The target was a toxin of the RelE/ParE family, from a type II toxin-antitoxin system of the Rhizobium/Agrobacterium group. The site spanned its N-terminal strand and helix, part of a second helix, further strands and loops, and the acidic C-terminal tail.

Target sequence: MKKVRVSTMAADYIRSERGYLTKFSIAAARELSRKLRNAQMLLRRHPEAGKVKPGSGGVRVLIVPPYVIEYEVHPDEIMILVIRHGRQEERHEEDEDWFED

Starting design, a helical minibinder of 71 residues: MSEKEKRLKKKMTKIAKKNNFKNPEKSAEKGMKILRKEYGEDFTKEEASKVVRKILRENSISLEDLEEDLQ

A model of the two together, with the target as the first chain:
């Protein structure tokens, strides 16, 4: 099985989201934790589960509503690059253009 | 430095800020140095993406460490 690593950027997002949810709703915080655990187990068994992000050179996108996980696959690990809220991407973000001129 | 490189560095800094990098300007500068060294001035979008991903991977933790923080 491949190891799972998380960028500090994605880790910071998860810490912040978990902390916020815990203050607002313990159930919501537990749901986030369960979704993350299920997503990482899915990716370990099926690294190709996420769709290839066009023009990225190998970034894949797994949708775990309301979140989106962007990751890449290496021979020895799954590297989670970004975790974000999915609705923001659907608005044609001009400022989130890593791969556009 | 070319205008293409300046524009890309500005974009990388903006993306790093949006994604809460600890030091977005330094991350973008490191990325531009790697791009220039490995691909020269005629890099593709995919080559730029590879550099960004390399930087993110170098600034990563294990899932186990993250889970300990979330106890």
């Amino acid at each position: 099985m491949k190891k799972v690593r998380v960028s500090t950027m994605a880790a910071d997002y998860i810490r912040s989201e978990r902390g916020y949810l815990t203050k607002f709703s313990i159930a919501a915080a537990r749901e986030l934790s369960r979704k993350l655990r299920n997503a990482q187990m899915l990716l370990r068994r099926h690294p190709e589960a996420g769709k290839v992000k066009p023009g990225s050179g190998g970034v894949r996108v797994l949708i775990v509503p309301p979140y989106v996980i962007e990751y890449e696959v290496h021979p020895d690990e799954i590297m989670i690059l970004v975790i974000r809220h999915g609705r923001q991407e659907e608005r044609h973000e001009e400022d989130e253009d890593w791969f556009e001129d | 430095m070319s205008e293409k490189e300046k524009r890309l560095k500005k974009k990388m800094t903006k993306i790093a800020k949006k994604n809460n990098f600890k030091n977005p300007e330094k991350s973008a500068e490191k990325g531009m140095k790697i791009l220039r060294k490995e691909y020269g001035e005629d890099f593709t979008k995919e080559e730029a993406s590879k550099v960004v991903r390399k930087i993110l991977r170098e600034n990563s933790i294990s899932l186990e460490d993250l889970e300990e923080d979330l106890q």

Every structure and outcome here reflects a computer model's view of the interface, and none was measured in a laboratory.

## Mutant 1: positions 7 and 53

Serine went in place of the binder's Arg7, which grazed target Asp101, and tryptophan in place of Arg53. Arg53, in helix 3, formed a salt bridge with target Glu72, hydrogen-bonded to the backbone of Ser56 and Gly57, and lay against Val59 and Leu81.

With these mutations, predicted binding was worse, and no reliable placement emerged. Tryptophan cannot form that salt bridge, a plausible cause, although neither mutation was tested alone.

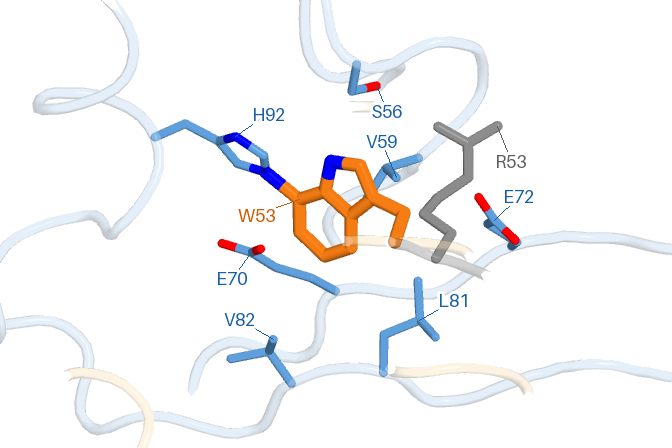
Tryptophan in place of Arg53 near target Ser56, Val59, Glu72 and Leu81, with the old side chain gray, the new one orange and target residues blue. Only one of the repeated predictions is pictured each time, with dashes for its possible hydrogen bonds; the text counts only contacts that most of the models share.

## Mutant 2: positions 18 and 70

Arginine went in place of Lys18, which brushed target Glu93, and alanine in place of Leu70, which rested on target Ile14, Arg15 and Arg18.

For modelled binding, the pair was detrimental, leaving the binder's position uncertain. Alanine may have been too short to cover Ile14 and the nonpolar stems of the target's arginines.

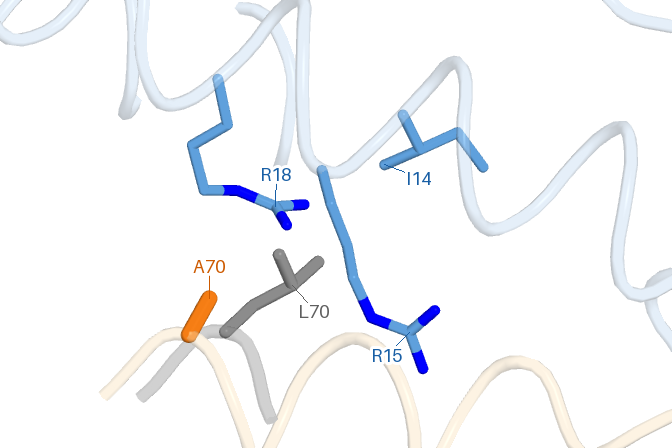
Alanine in place of Leu70, with target Ile14, Arg15 and Arg18.

## Mutant 3: position 49

Glycine went in place of Ser49, a helix 3 residue in marginal contact with target Ser56 and Phe99.

The prediction put this mutant on par with the running best, and it was not kept. Gly49 made no persistent contact, so the serine hydroxyl apparently contributed little.

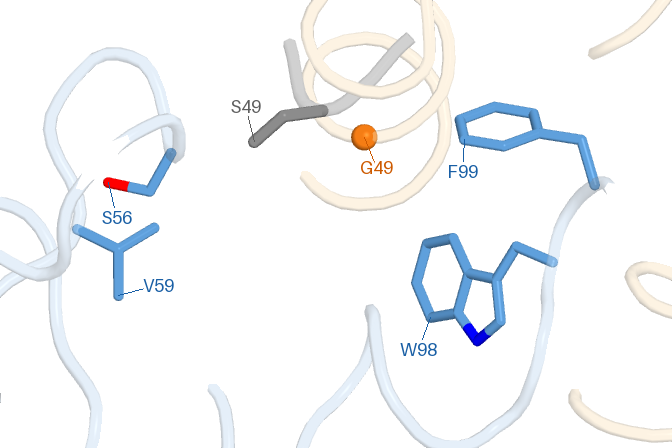
Glycine in place of Ser49, with target Ser56, Val59, Trp98 and Phe99.

## Mutant 4: positions 34 and 49

Lysine went in place of Ile34, which sat in helix 2 without lasting target contact, and glycine again in place of the lightly touching Ser49.

This binder was predicted to bind far better and became the running best, carrying both mutations forward. Gly49 skimmed target Phe99, while binder Lys11 gained contact with Trp98 and Lys14 with Met9. Comparison with mutant 3 pointed to Lys34, at least alongside Gly49. Yet Lys34 also stayed off the target, so its contacts did not explain the gain.

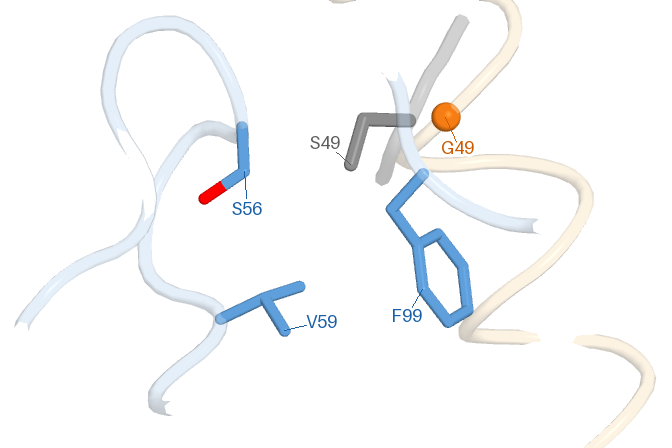
Glycine in place of Ser49, with target Ser56, Val59 and Phe99.

## Mutant 5: positions 14 and 57

Arginine went in place of Lys14, which touched target Met9 and Trp98, and tyrosine in place of Arg57. Arg57 paired with target Glu77, hydrogen-bonded to His74 and leaned on Met79.

As far as predicted binding went, the combination was strongly detrimental, with no dependable docking. Losing the positive charge beside Glu77 was a likely contributor.

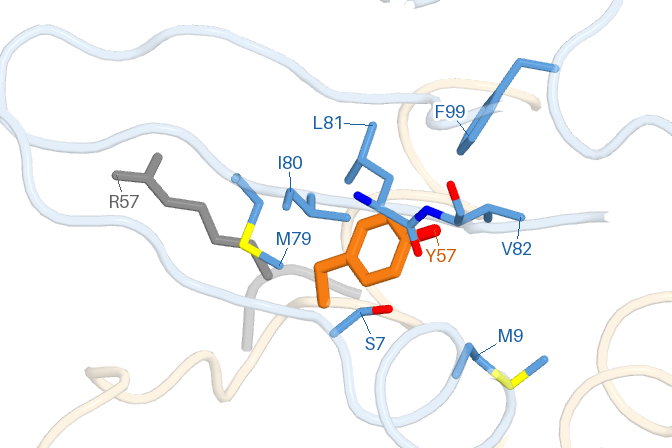
Tyrosine in place of Arg57, laid onto the earlier design's pose, with target Ser7, Met9, Met79 and Leu81.

## Mutant 6: positions 15 and 63

Alanine went in place of Ile15, which contacted target Met9 and Trp98, and lysine in place of Leu63. Leu63, in helix 4, nestled against target Val4, Val6 and Gln40, with a backbone hydrogen bond to Val4.

The model suggested much looser binding than for the running best. The binder shifted, Ala15 lost Met9, and Lys63 lost Val6 while approaching target Arg44. Reduced nonpolar contact and repulsion between like charges could both have mattered.

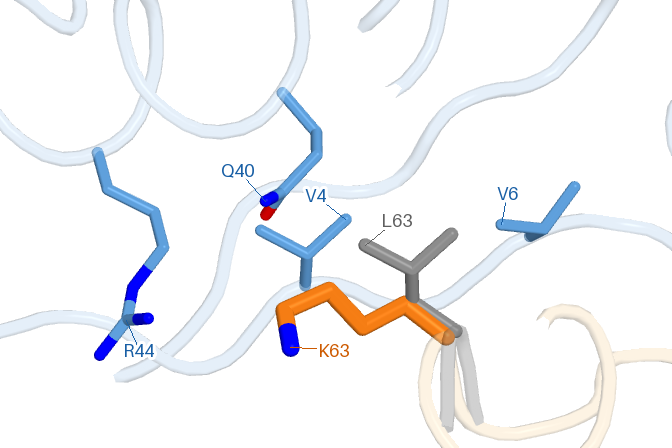
Lysine in place of Leu63, with target Val4, Val6, Gln40 and Arg44.

## Mutant 7: position 49

Methionine went in place of Gly49, which only just reached target Phe99.

With methionine there, predicted binding was far worse. Met49 met target Trp98, but binder Lys14 lost Met9 and Val52 lost Phe99. The longer side chain may have crowded the target's tail.

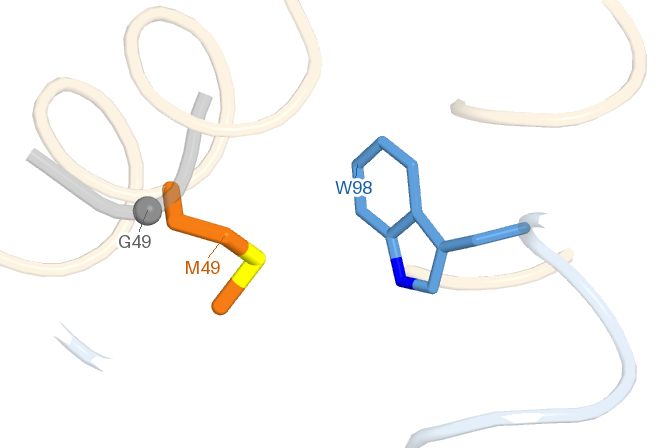
Methionine in place of Gly49, with target Trp98.

## Mutant 8: position 57

Valine went in place of Arg57, the partner of target His74, Glu77 and Met79.

For computed binding, this was highly detrimental, and the model could not place the binder with confidence. This mutation isolated Arg57's importance. Valine, like tyrosine earlier, was uncharged, suggesting that this acidic edge needed a long, positive side chain.

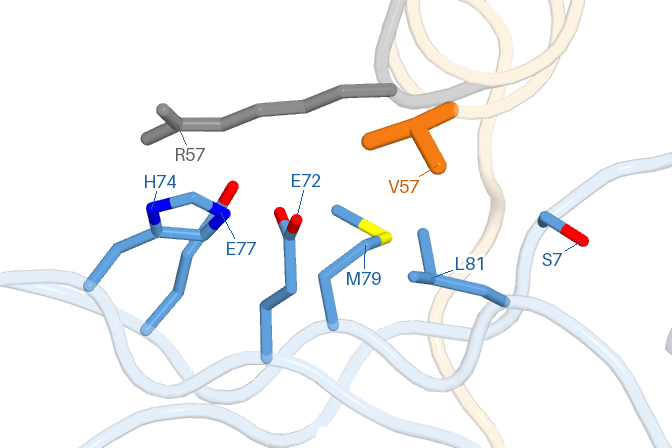
Valine in place of Arg57, with target Glu72, His74, Glu77 and Met79.

## Mutant 9: position 56

Isoleucine went in place of Leu56, which sat against target Ser7, Met9 and Leu81.

Binding was predicted to be tighter, and the mutant became the running best. Ile56 kept the same neighbors. Binder Asn19 gained hydrogen bonds to target Thr8 and the Met9 backbone, while Lys14 lost Met9 and Trp98. Isoleucine branches nearer the backbone, which perhaps reseated helix 1 while preserving the nonpolar fit.

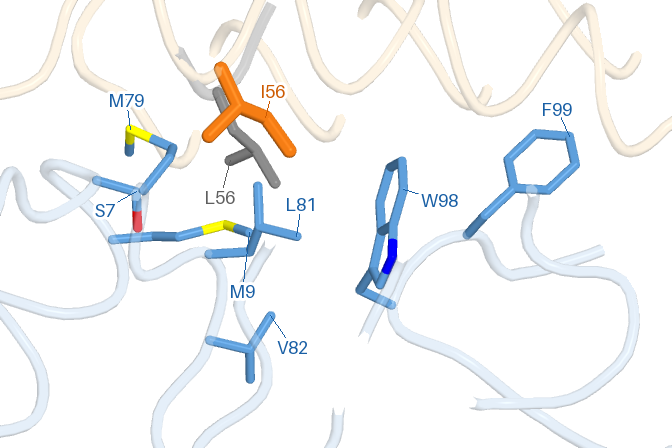
Isoleucine in place of Leu56, with target Ser7, Met9, Met79 and Leu81.

## Mutant 10: positions 15 and 53

Tyrosine went in place of Ile15, then touching target Trp98, and histidine in place of Arg53, which still engaged target Glu72, Ser56, Gly57, Val59 and Leu81.

This binder was expected to bind far worse. Tyr15 retained Trp98, and His53 retained Val59 and Leu81 but lost the salt bridge and hydrogen bonds. As with tryptophan, arginine's charge and reach were probably missed, though Tyr15 may have shared responsibility.

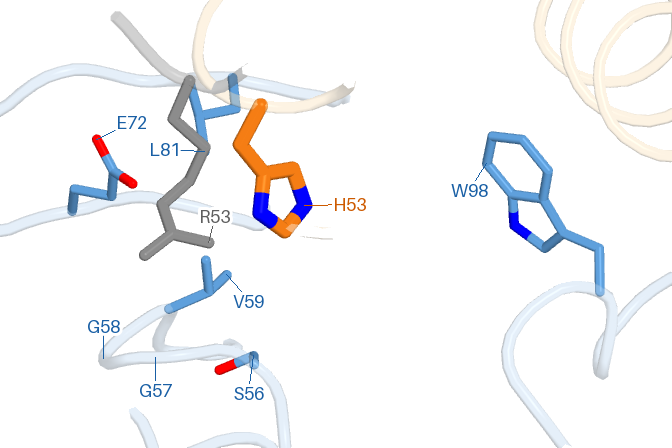
Histidine in place of Arg53, with target Ser56, Gly57, Val59, Glu72 and Leu81.

## Mutant 11: positions 20 and 61

Arginine went in place of Asn20, which lightly touched target Thr8 and Asp12, and phenylalanine in place of Ile61. This loop residue contacted target Ala11 and hydrogen-bonded, backbone to backbone, with Val6.

In the model, the pair was very detrimental to binding. Arg20 remained peripheral and Phe61 added contact with Thr8, but the binder moved and Asn19 lost hydrogen bonds to Thr8. The ring may have fitted poorly.

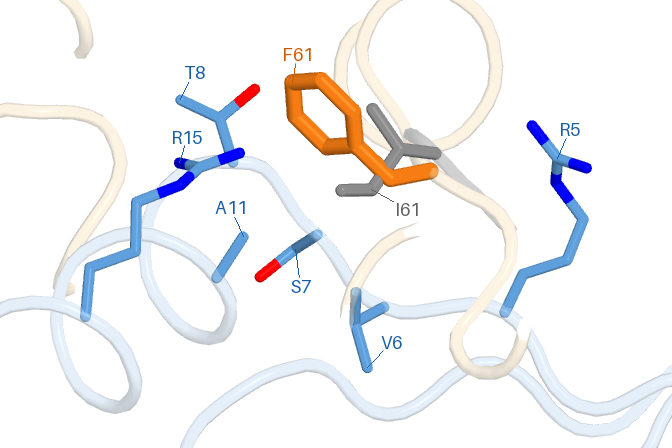
Phenylalanine in place of Ile61, with target Val6, Thr8 and Ala11.

## Mutant 12: positions 45 and 61

Tyrosine went in place of Lys45, which lay on target Phe99, and aspartate in place of Ile61, beside target Val6 and Ala11.

Predicted binding was much looser than for the running best, with no trustworthy arrangement of the complex. Burying aspartate against nonpolar residues is costly, but losing a lysine near the acidic tail could also have hurt.

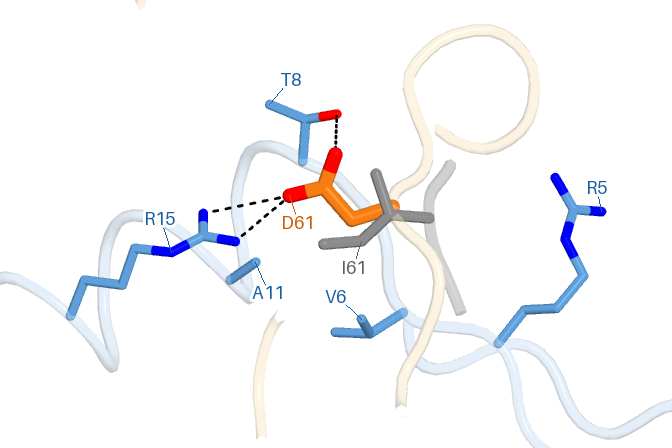
Aspartate in place of Ile61, with target Arg5, Val6, Ala11 and Arg15.

## Mutant 13: position 19

Aspartate went in place of Asn19, which hydrogen-bonded to target Thr8 and Met9.

With aspartate, modelled binding was far worse. The binder shifted and Asp19 held no lasting contact. Unlike asparagine, aspartate's charged side chain cannot donate hydrogen bonds, and nearby target Asp12 may have repelled it.

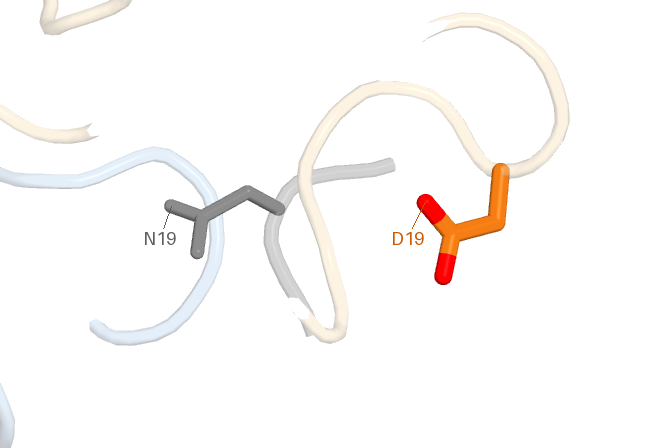
Aspartate in place of Asn19, with the old binder laid onto the new pose and no target residue close enough to draw.

## Mutant 14: position 49

Valine went in place of Gly49, by then grazing target Trp98.

For predicted binding, valine was severely detrimental. It pressed against Trp98, while binder Arg53 lost its hold on Gly57 and Val59. As with methionine, added bulk seemed to gain a local contact at the expense of others.

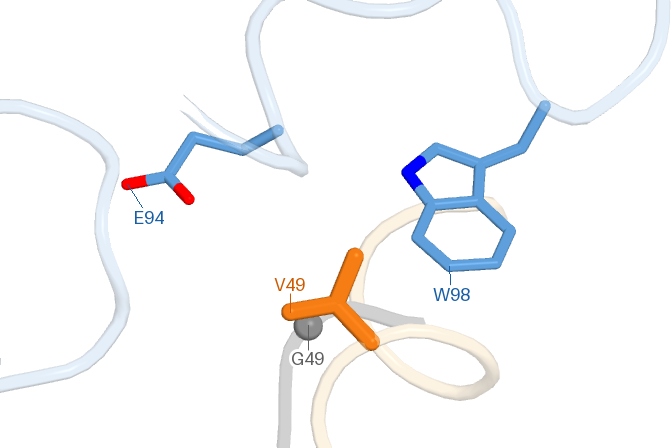
Valine in place of Gly49, with target Glu94 and Trp98.

## Mutant 15: positions 46 and 67

Lysine went in place of Glu46, which touched target Gly57, and isoleucine in place of Glu67, which brushed target Arg37 and Gln40.

The prediction was for looser binding than the running best. Lys46 kept Gly57 and Ile67 reached Leu36 and Arg37, but binder Leu63 and Leu66 both lost Val6. The new contact may have drawn helix 4 off that strand, though the mutations were not separated.

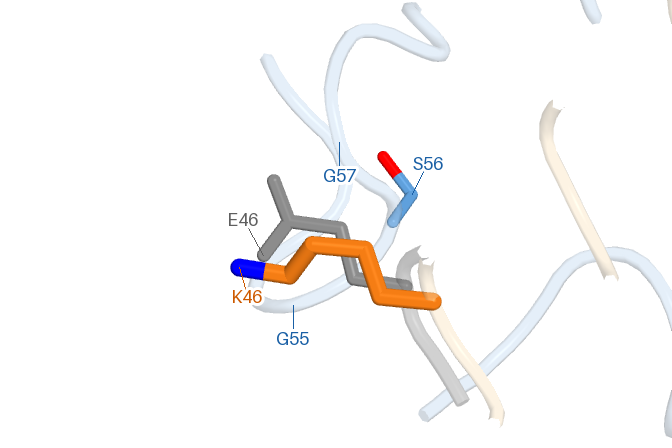
Lysine in place of Glu46, with target Gly55, Ser56 and Gly57.

## Mutant 16: positions 15 and 61

Leucine went in place of Ile15, next to target Trp98, and valine in place of Ile61, next to target Val6 and Ala11.

With both, the binder was predicted to bind far worse. Leu15 added Met9, Val61 traded Ala11 for side-chain contact with Val6, and Ile56 lost target Leu81. These modest changes did not readily explain so large a drop.

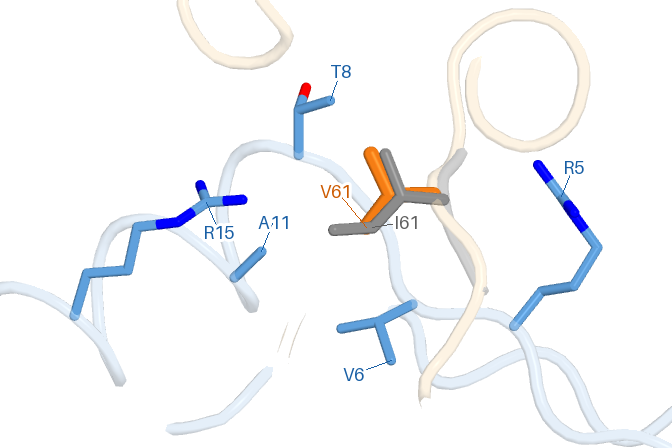
Valine in place of Ile61, with target Val6, Thr8 and Ala11.

## The final design

Mutant 9 was the overall best, carrying Lys34, Gly49 and Ile56. Its interface was modelled with confidence, and its predicted binding was far better than the starting design's.

Final sequence: MSEKEKRLKKKMTKIAKKNNFKNPEKSAEKGMKKLRKEYGEDFTKEEAGKVVRKIIRENSISLEDLEEDLQ

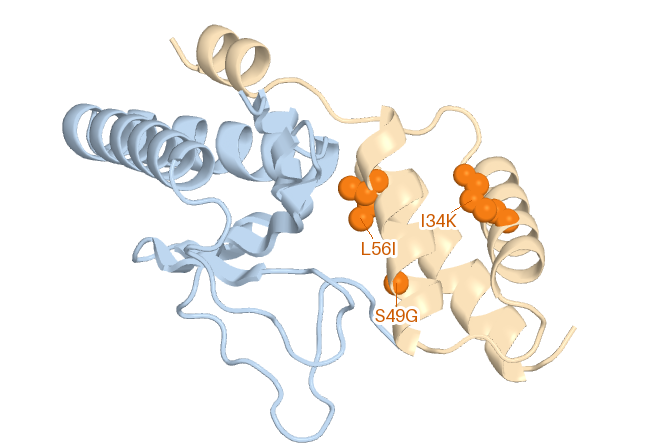
The final complex, with the target pale blue, the binder pale orange and side chains differing from the start as orange spheres.

## What this target wants

The predictions favored long, positive side chains at binder positions 53 and 57, facing target Glu72 and Glu77, with the cleanest evidence for Arg57. Nearby, they preferred isoleucine to leucine at 56, asparagine to aspartate at 19, and glycine to methionine or valine at 49. Lys34 helped for reasons the contacts did not reveal.

The favored design also laid the backbones of Ile61 and Leu63 along the target's N-terminal strand, set Leu66 and Leu70 against its first helix, and rested Ile15 on Trp98. Positions 15, 61, 63 and 70 appeared to suit aliphatic side chains of the original size, although they were only tested in paired mutations.

The predictions argued against removing the arginines' charges, adding bulk beside Trp98, or putting charge on the nonpolar patch around target Val6 and Ala11.